# Reading a minibinder's interface with a VRR-NUC domain-containing protein

The starting design is a 67-residue minibinder that lays two helices against its target, a VRR-NUC domain-containing protein from Bacillota. Nothing here is measured: every structure and outcome is a computer prediction.

Target: MLEKDIEQKLKVSLERMGCLVMKFVSPGNSGVPDRLVFIPGGRLLLVELKRPGKKLRPLQKVWKRKFEALGFMHFVVDCDEDILALTRVVQKIRGDNA

Starting design: MSKKEKKEMIESYKSYIEILYNMLRFLKKVKKQTSSKKHLKNINENLKKVRKAIKEAKKELKEVKSQ

Predicted complex (target, then binder):
């Protein structure tokens, strides 16, 4: 499965739940998450989209930890199962805020 | 820290700060459009976190540049 296919599925899935998905194009070694997801109700989370089987680089882990220390969830997505897990988390957040 | 590592860290902090400012802009926009007390509480808590993170990240970036 191509990363482009996962990217499209992720975007469509989240938008159907009322989320806004912002993509960042940053210098290649920055290590910051490449997606910011805005959930209805003022909640937000970070997403790192990876090719299947790729792990976070050390600098990517630094920024993951920084966002998590602030209280923002960070997800690594590289397959359909990751998308399903993320959408379930978003549904729970939306339900808790309703 | 090598010149290459320093340059990469500077760019990394700049990118991190850019993300934080986008979070801030979005939260401010939603705050203006939201009347729910529960949602306003979430938004205000997140605004505080993001503002603090921006201040700290700018300080850390300045320290990296001075090395």
């Amino acid at each position: 499965m191509l990363e482009k296919d996962i990217e499209q599925k992720l975007k469509v899935s989240l938008e159907r739940m009322g989320c806004l998905v912002m993509k960042f194009v940053s210098p290649g070694n920055s290590g910051v998450p490449d997606r910011l997801v805005f959930i209805p109700g003022g909640r937000l989370l970070l997403v790192e989209l990876k090719r299947p089987g790729k792990k976070l680089r050390p600098l990517q882990k630094v920024w993951k930890r920084k966002f998590e220390a602030l209280g923002f969830m960070h997800f690594v997505v590289d397959c359909d199962e990751d998308i399903l897990a993320l959408t379930r988390v978003v549904q729970k957040i939306r339900g808790d805020n309703a | 820290m090598s010149k290459k590592e320093k340059k990469e860290m500077i760019e990394s902090y700049k990118s991190y700060i850019e993300i934080l400012y986008n979070m801030l802009r979005f939260l401010k926009k939603v705050k203006k459009q939201t009347s729910s007390k529960k949602h306003l509480k979430n938004i205000n808590e997140n605004l505080k976190k993001v503002r603090k993170a921006i201040k700290e990240a700018k300080k850390e970036l300045k320290e990296v540049k001075s090395q």

Binder helix 1 runs from the target's L59 and W63, past F24 and F67, to a nonpolar strand surface that includes L36, F38 and L44. Helix 2 lies against the target's L70 and F72 and hydrogen-bonds to its backbone, both around G42 and near the end of the chain.

Each mutant is made from, and compared with, the best design so far, called the working design. Mutations always refer to binder residues.

## 1. N22->M

What happens when methionine replaces binder N22, which rests on the target's M22 and F24?

Result: The modelled interface improves, and N22->M enters the working design. Methionine keeps both contacts and reaches target L36, while binder N42 gains a hydrogen bond to the backbone of target G41. A flexible nonpolar chain probably suits this oily patch better than an amide.

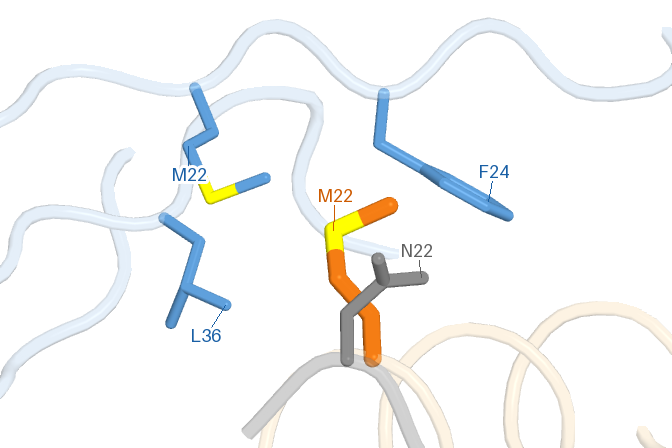
N22->M beside target M22, F24 and L36, with the old side chain gray, the new one orange and target residues blue. These views use one predicted model apiece and draw its polar contacts as dashes; a bond that most other predictions lack is treated as absent in the text.

## 2. K38->Q + N46->V

Binder K38 hydrogen-bonds to the backbone of target D96 and touches N97, while binder N46 bonds to the backbone of target G42 and touches F72. How do glutamine and valine compare?

Result: The modelled interface deteriorates sharply. Q38 finds no lasting partner, and V46 keeps only target F72. Two backbone bonds disappear together, so either loss could be responsible.

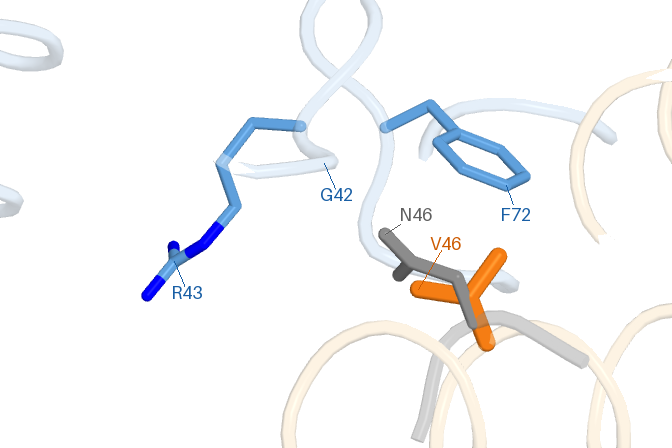
N46->V with target G42, R43 and F72.

## 3. I19->V + M23->R

In helix 1, I19 contacts target F24, V32 and F67, and M23 contacts target L36, L44, F67 and F72. What do a smaller side chain and a charged one do here?

Result: A severe deterioration follows, with no reliable placement of the binder. Burying arginine among nonpolar residues is a likely cause, although the shorter valine may contribute.

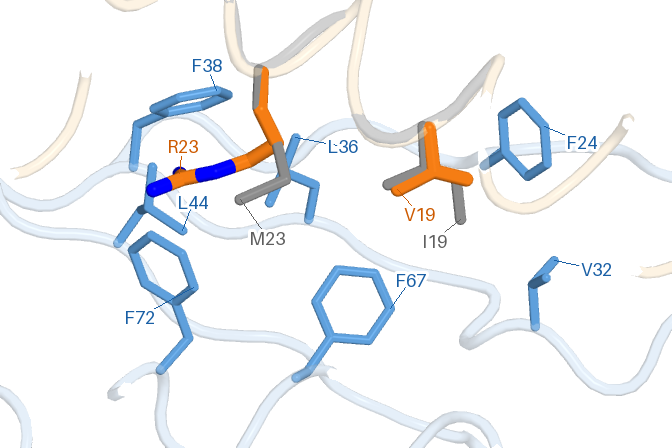
I19->V + M23->R, overlaid on the earlier pose, with target F24, V32, L36, F38, L44, F67 and F72.

## 4. H39->Y + K49->M

Binder H39 touches target G41 and bonds to the backbone of N97, and binder K49 lies on target F72. What is the effect of tyrosine and methionine?

Result: The modelled interface deteriorates greatly. Y39 touches the same target residues without the hydrogen bond, and M49 only grazes target L70. Binder N42 also loses its bond to target G41. This mutant alone cannot divide the blame.

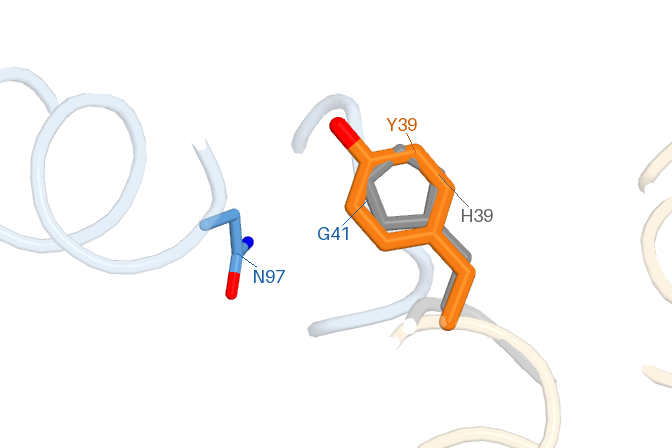
H39->Y with target G41 and N97.

## 5. S12->G

Binder S12 hydrogen-bonds to target W63 and the backbone of S30, and also touches L59. What follows from removing its side chain?

Result: The modelled interface is essentially unchanged, and the working design keeps serine. Glycine just brushes target S30, V32 and W63, but binder M9 and Y13 pick up target W63 and K66, respectively, which may compensate.

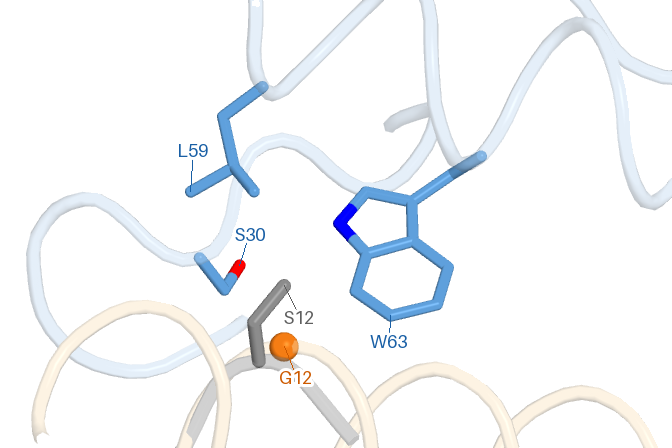
S12->G with target S30, L59 and W63.

## 6. Y13->F + H39->W

Binder Y13 rests on target W63, and H39 contacts target G41 and N97. How does the design respond to different rings at both positions?

Result: The deterioration is large. F13 still meets target W63, while W39 lies against target P40 and G41 and loses the N97 bond. Both larger rings tried at 39 forfeit that bond, which suggests histidine fits better, though neither is tested alone.

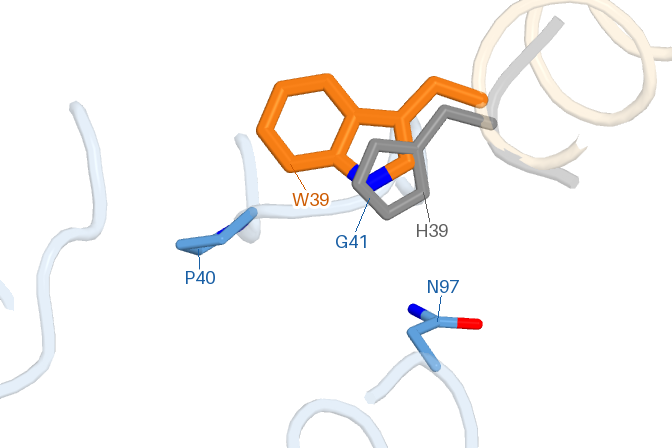
H39->W with target P40, G41 and N97.

## 7. K49->M

What does methionine do on its own in place of binder K49, which contacts target F72?

Result: The modelled interface deteriorates, though less than in mutant 4. M49 settles on target L70 instead of F72, and binder N42 again loses its bond to target G41. In these surroundings, methionine may seat helix 2 less well. The comparison also suggests that H39->Y adds harm in mutant 4.

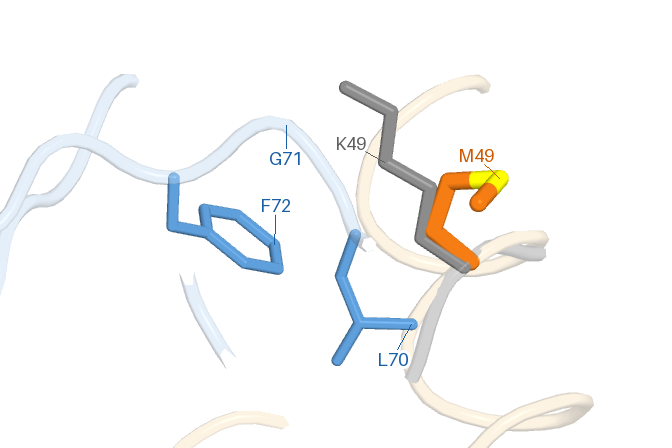
K49->M with target L70, G71 and F72.

## 8. E18->A

Binder E18 leans on target F24. Does trimming it to alanine matter?

Result: The modelled interface holds level, and E18 stays. Alanine still touches target F24, and binder E8 gains a hydrogen bond to target N29. The contact at 18 apparently does not need the acidic group.

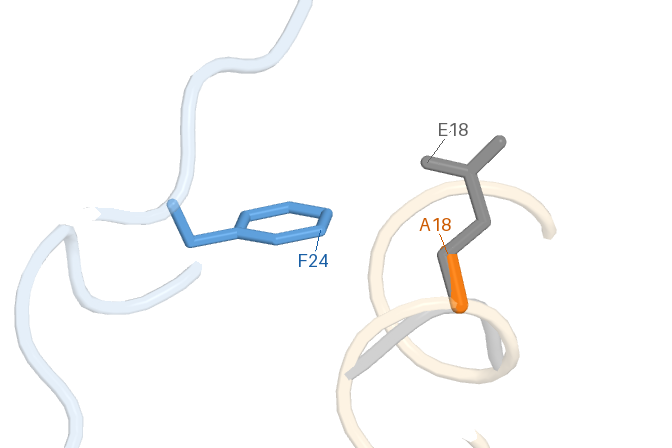
E18->A with target F24.

## 9. N46->P

What does proline do in place of N46, the helix 2 residue that touches target F72 and bonds to the backbone of G42?

Result: The modelled interface deteriorates badly. P46 still touches target F72 but makes no hydrogen bond. Binder N42 loses its bond to target G41, and binder K49 leaves F72. Proline probably distorts the helix as well as removing the useful amide.

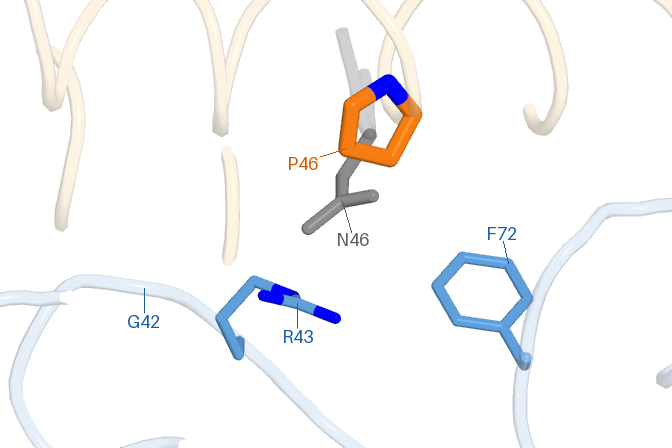
N46->P with target G42, R43 and F72.

## 10. M9->A + K49->R

Binder M9 contacts target L59, and K49 contacts target F72. What comes of shortening the first and swapping the second for another basic residue?

Result: A steep deterioration results. A9 has no stable contact, R49 only skims target L70 and G71, and binder S12 loses its bond to target W63. Packing thins on both helices, so neither mutation can be singled out.

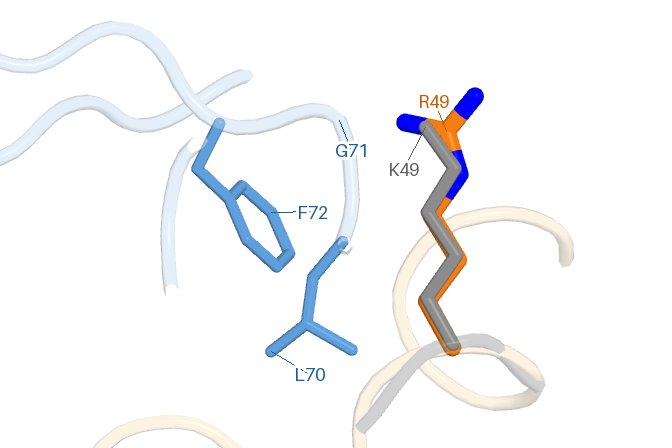
K49->R with target L70, G71 and F72.

## 11. K49->M + A53->G

Binder K49 lies on target F72, and A53, one turn along, lies on target L70. How does methionine at 49 fare with glycine at 53?

Result: The modelled interface improves, and both mutations join the working design. M49 now spans target L70, G71 and F72, while G53 hardly meets L70. Binder L20 gains target F67, and binder F26 gains target M22 and L44. Binder I19 loses target V32, and N46 trades its bond to target G42 for one to the L44 backbone.

Since K49->M alone is harmful, glycine makes the difference in this pairing. Removing a methyl group may let the helices settle more closely onto the target.

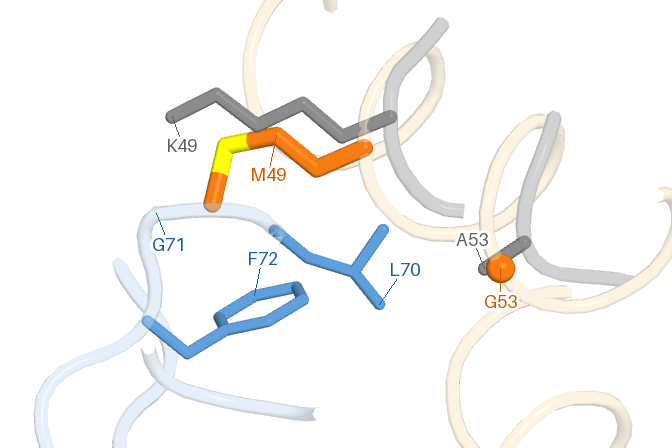
K49->M + A53->G with target L70, G71 and F72.

## 12. I19->D + N42->D

Binder I19 sits on target F24 and F67. Binder N42 touches target G42 and hydrogen-bonds to R43, N97 and the backbone of G41. What happens with aspartate at both sites?

Result: The modelled interface deteriorates drastically, leaving no trustworthy pose. D19 would put a charge between aromatic rings, and D42 cannot donate side-chain hydrogen bonds as asparagine does. Either could explain it.

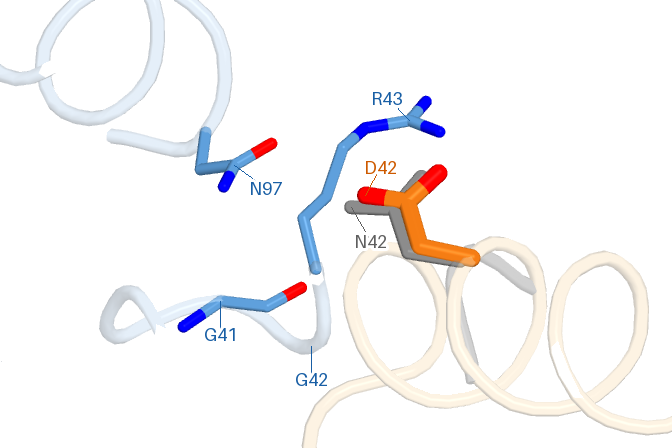
N42->D, overlaid on the earlier pose, with target G41, G42, R43 and N97.

## 13. K38->Y + K52->R

Binder K38 touches target N97 and bonds to the backbone of D96 and A98, while K52 rests on target L70. What do tyrosine and arginine change?

Result: The modelled interface deteriorates. Y38 bonds to target N97 in place of the backbone partners, and R52 keeps L70. Binder I19 regains target V32, but binder L20 and F26 lose target F67 and L44. Lysine may suit the exposed backbone carbonyls better, though its effect is not isolated.

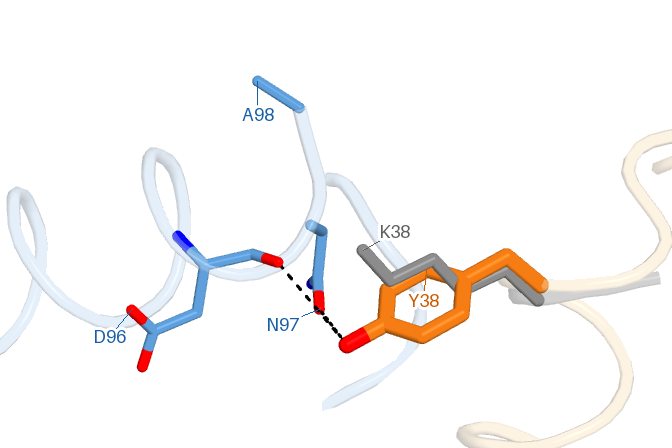
K38->Y with target D96, N97 and A98.

## 14. V30->F

Binder V30 touches target F38. What does a ring do at this end of helix 1?

Result: There is no appreciable change, so valine remains. F30 contacts the same target residue. Binder H39 recovers its bond to target N97, but K38 loses target A98, and L20 and F26 lose target F67 and L44. The gains and losses may offset each other.

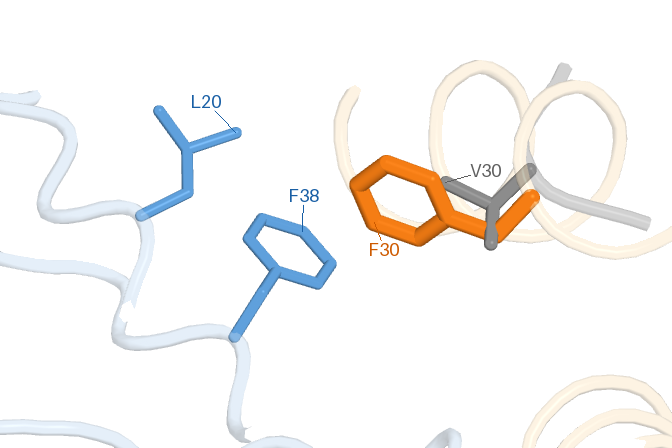
V30->F with target L20 and F38.

## 15. M23->E + N46->Y

Binder M23 nestles among target L36, L44, L46, F67 and F72. Binder N46 touches target F72 and bonds to the backbone of L44. How do glutamate and tyrosine fare?

Result: The deterioration is severe, and the binder cannot be placed with confidence. As in mutant 3, a charge at 23 would face nonpolar surroundings. Tyrosine may also crowd the space that asparagine occupies.

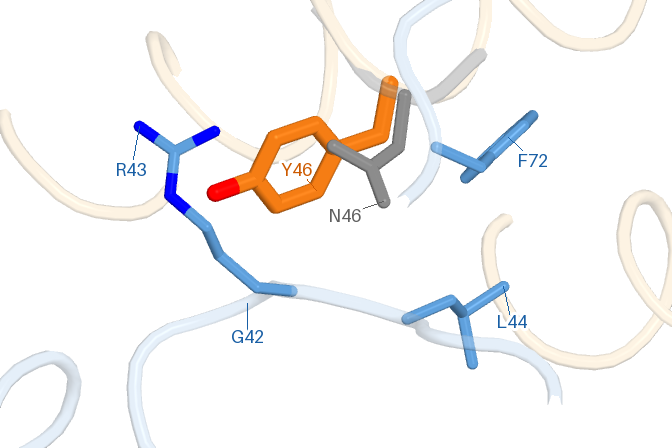
N46->Y, overlaid on the earlier pose, with target G42, R43, L44 and F72.

## 16. I19->L + M49->W

Binder I19 contacts target F24 and F67, and M49 covers target L70, G71 and F72. What follows from reshaping one and enlarging the other?

Result: The modelled interface improves, and the working design takes both mutations. L19 adds target P33 and L36. W49 keeps methionine's contacts and hydrogen-bonds to the backbone of target L70, and binder H39 regains its bond to target N97. Leucine's branching may fill the hollow better, while tryptophan offers both a broad surface and a hydrogen-bond donor. Their separate contributions are unknown.

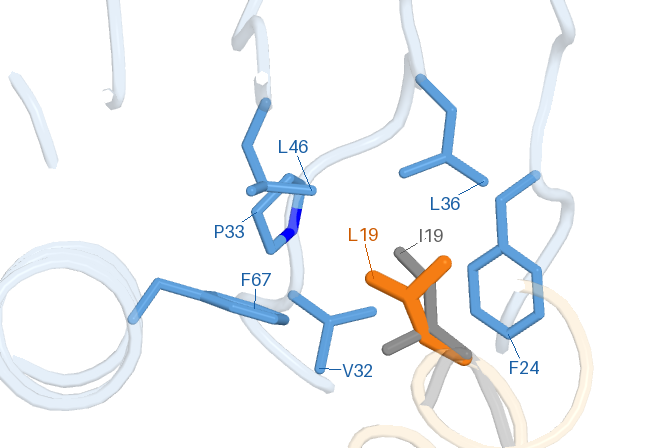
I19->L with target F24, V32, P33, L36, L46 and F67.

## 17. Y16->F + E56->F

Binder Y16 lies against target W63, K66 and F67, while E56 grazes target L70. What does phenylalanine do at each?

Result: The modelled interface deteriorates markedly. F16 keeps target W63 and F67 but loses K66, which F56 only brushes. Losing the hydroxyl or an acid near that lysine might matter, but these small contact changes do not explain so large a drop.

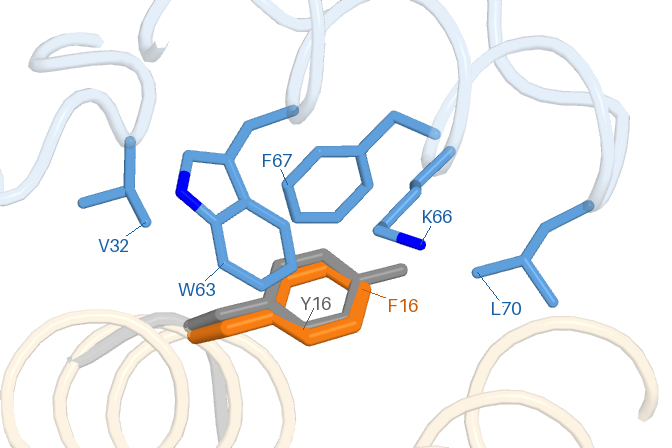
Y16->F with target V32, W63, K66, F67 and L70.

## 18. Y16->F + G53->L

With binder Y16 on target W63, K66 and F67, and G53 just reaching target L70, how does phenylalanine at 16 combine with leucine at 53?

Result: The modelled interface deteriorates heavily, and no dependable pose emerges. Leucine may obstruct the close approach that glycine allows. However, Y16->F is shared with the previous mutant and remains a suspect too.

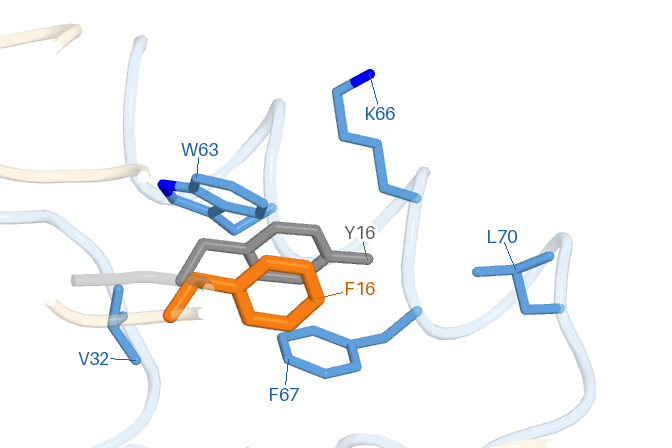
Y16->F with target V32, W63, K66, F67 and L70.

## 19. E18->D + G53->A

Binder E18 touches target F24, and G53 skims target L70. What happens with a shorter acid at 18 and alanine restored at 53?

Result: Again the deterioration is large, with no credible pose. Alanine at 53 is tolerated in earlier designs, so any crowding would depend on later changes such as W49. Aspartate, a poor helix former, may also cause trouble at 18 where alanine does not. The cause remains open.

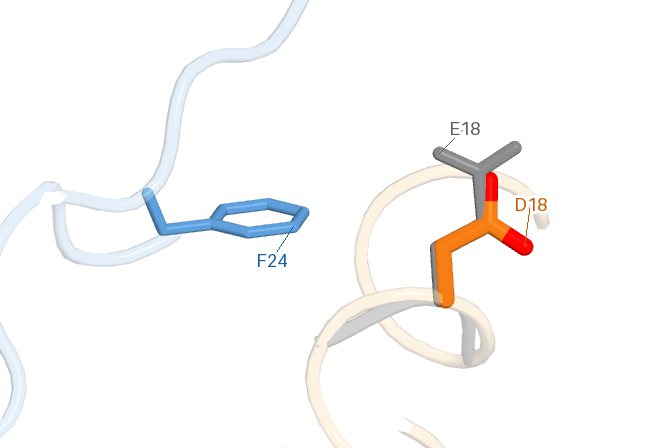
E18->D, overlaid on the earlier pose, with target F24.

## The resulting design and what the target wants

The best design overall is mutant 16, which differs from the start by I19->L + N22->M + K49->W + A53->G. Its modelled interface is greatly improved and is predicted with confidence.

Final design: MSKKEKKEMIESYKSYIELLYMMLRFLKKVKKQTSSKKHLKNINENLKWVRKGIKEAKKELKEVKSQ

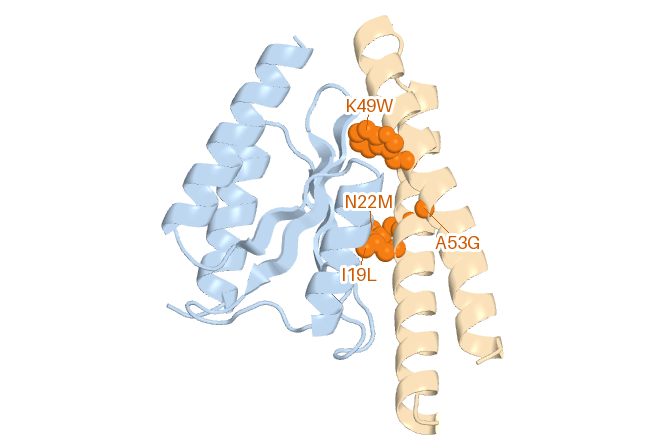
The whole final complex, with the target pale blue, the binder pale orange and the side chains that differ from the start as orange spheres.

The predictions favor a nonpolar centre on helix 1. Binder L19, M22, M23 and F26 cover the target's F24, L36, F38, L44 and F67, with binder Y16 alongside on target W63 and K66. Positions 12, 18 and 30 are more forgiving, accepting glycine, alanine and phenylalanine, respectively, without gain.

On helix 2, the predictions favor tryptophan at 49 against the target's L70 to F72, together with glycine at 53. These neighbours are best chosen together, since the effect of methionine at 49 depends on the residue at 53. Binder K38, H39, N42 and N46 supply hydrogen bonds to the target's backbone and are worth keeping as polar donors.

The predictions argue against proline at 46. They also discourage charges at 19 or 23, larger rings at 39, phenylalanine at 16 and a side chain at 53 next to W49, although those warnings all come from paired mutations and are less certain.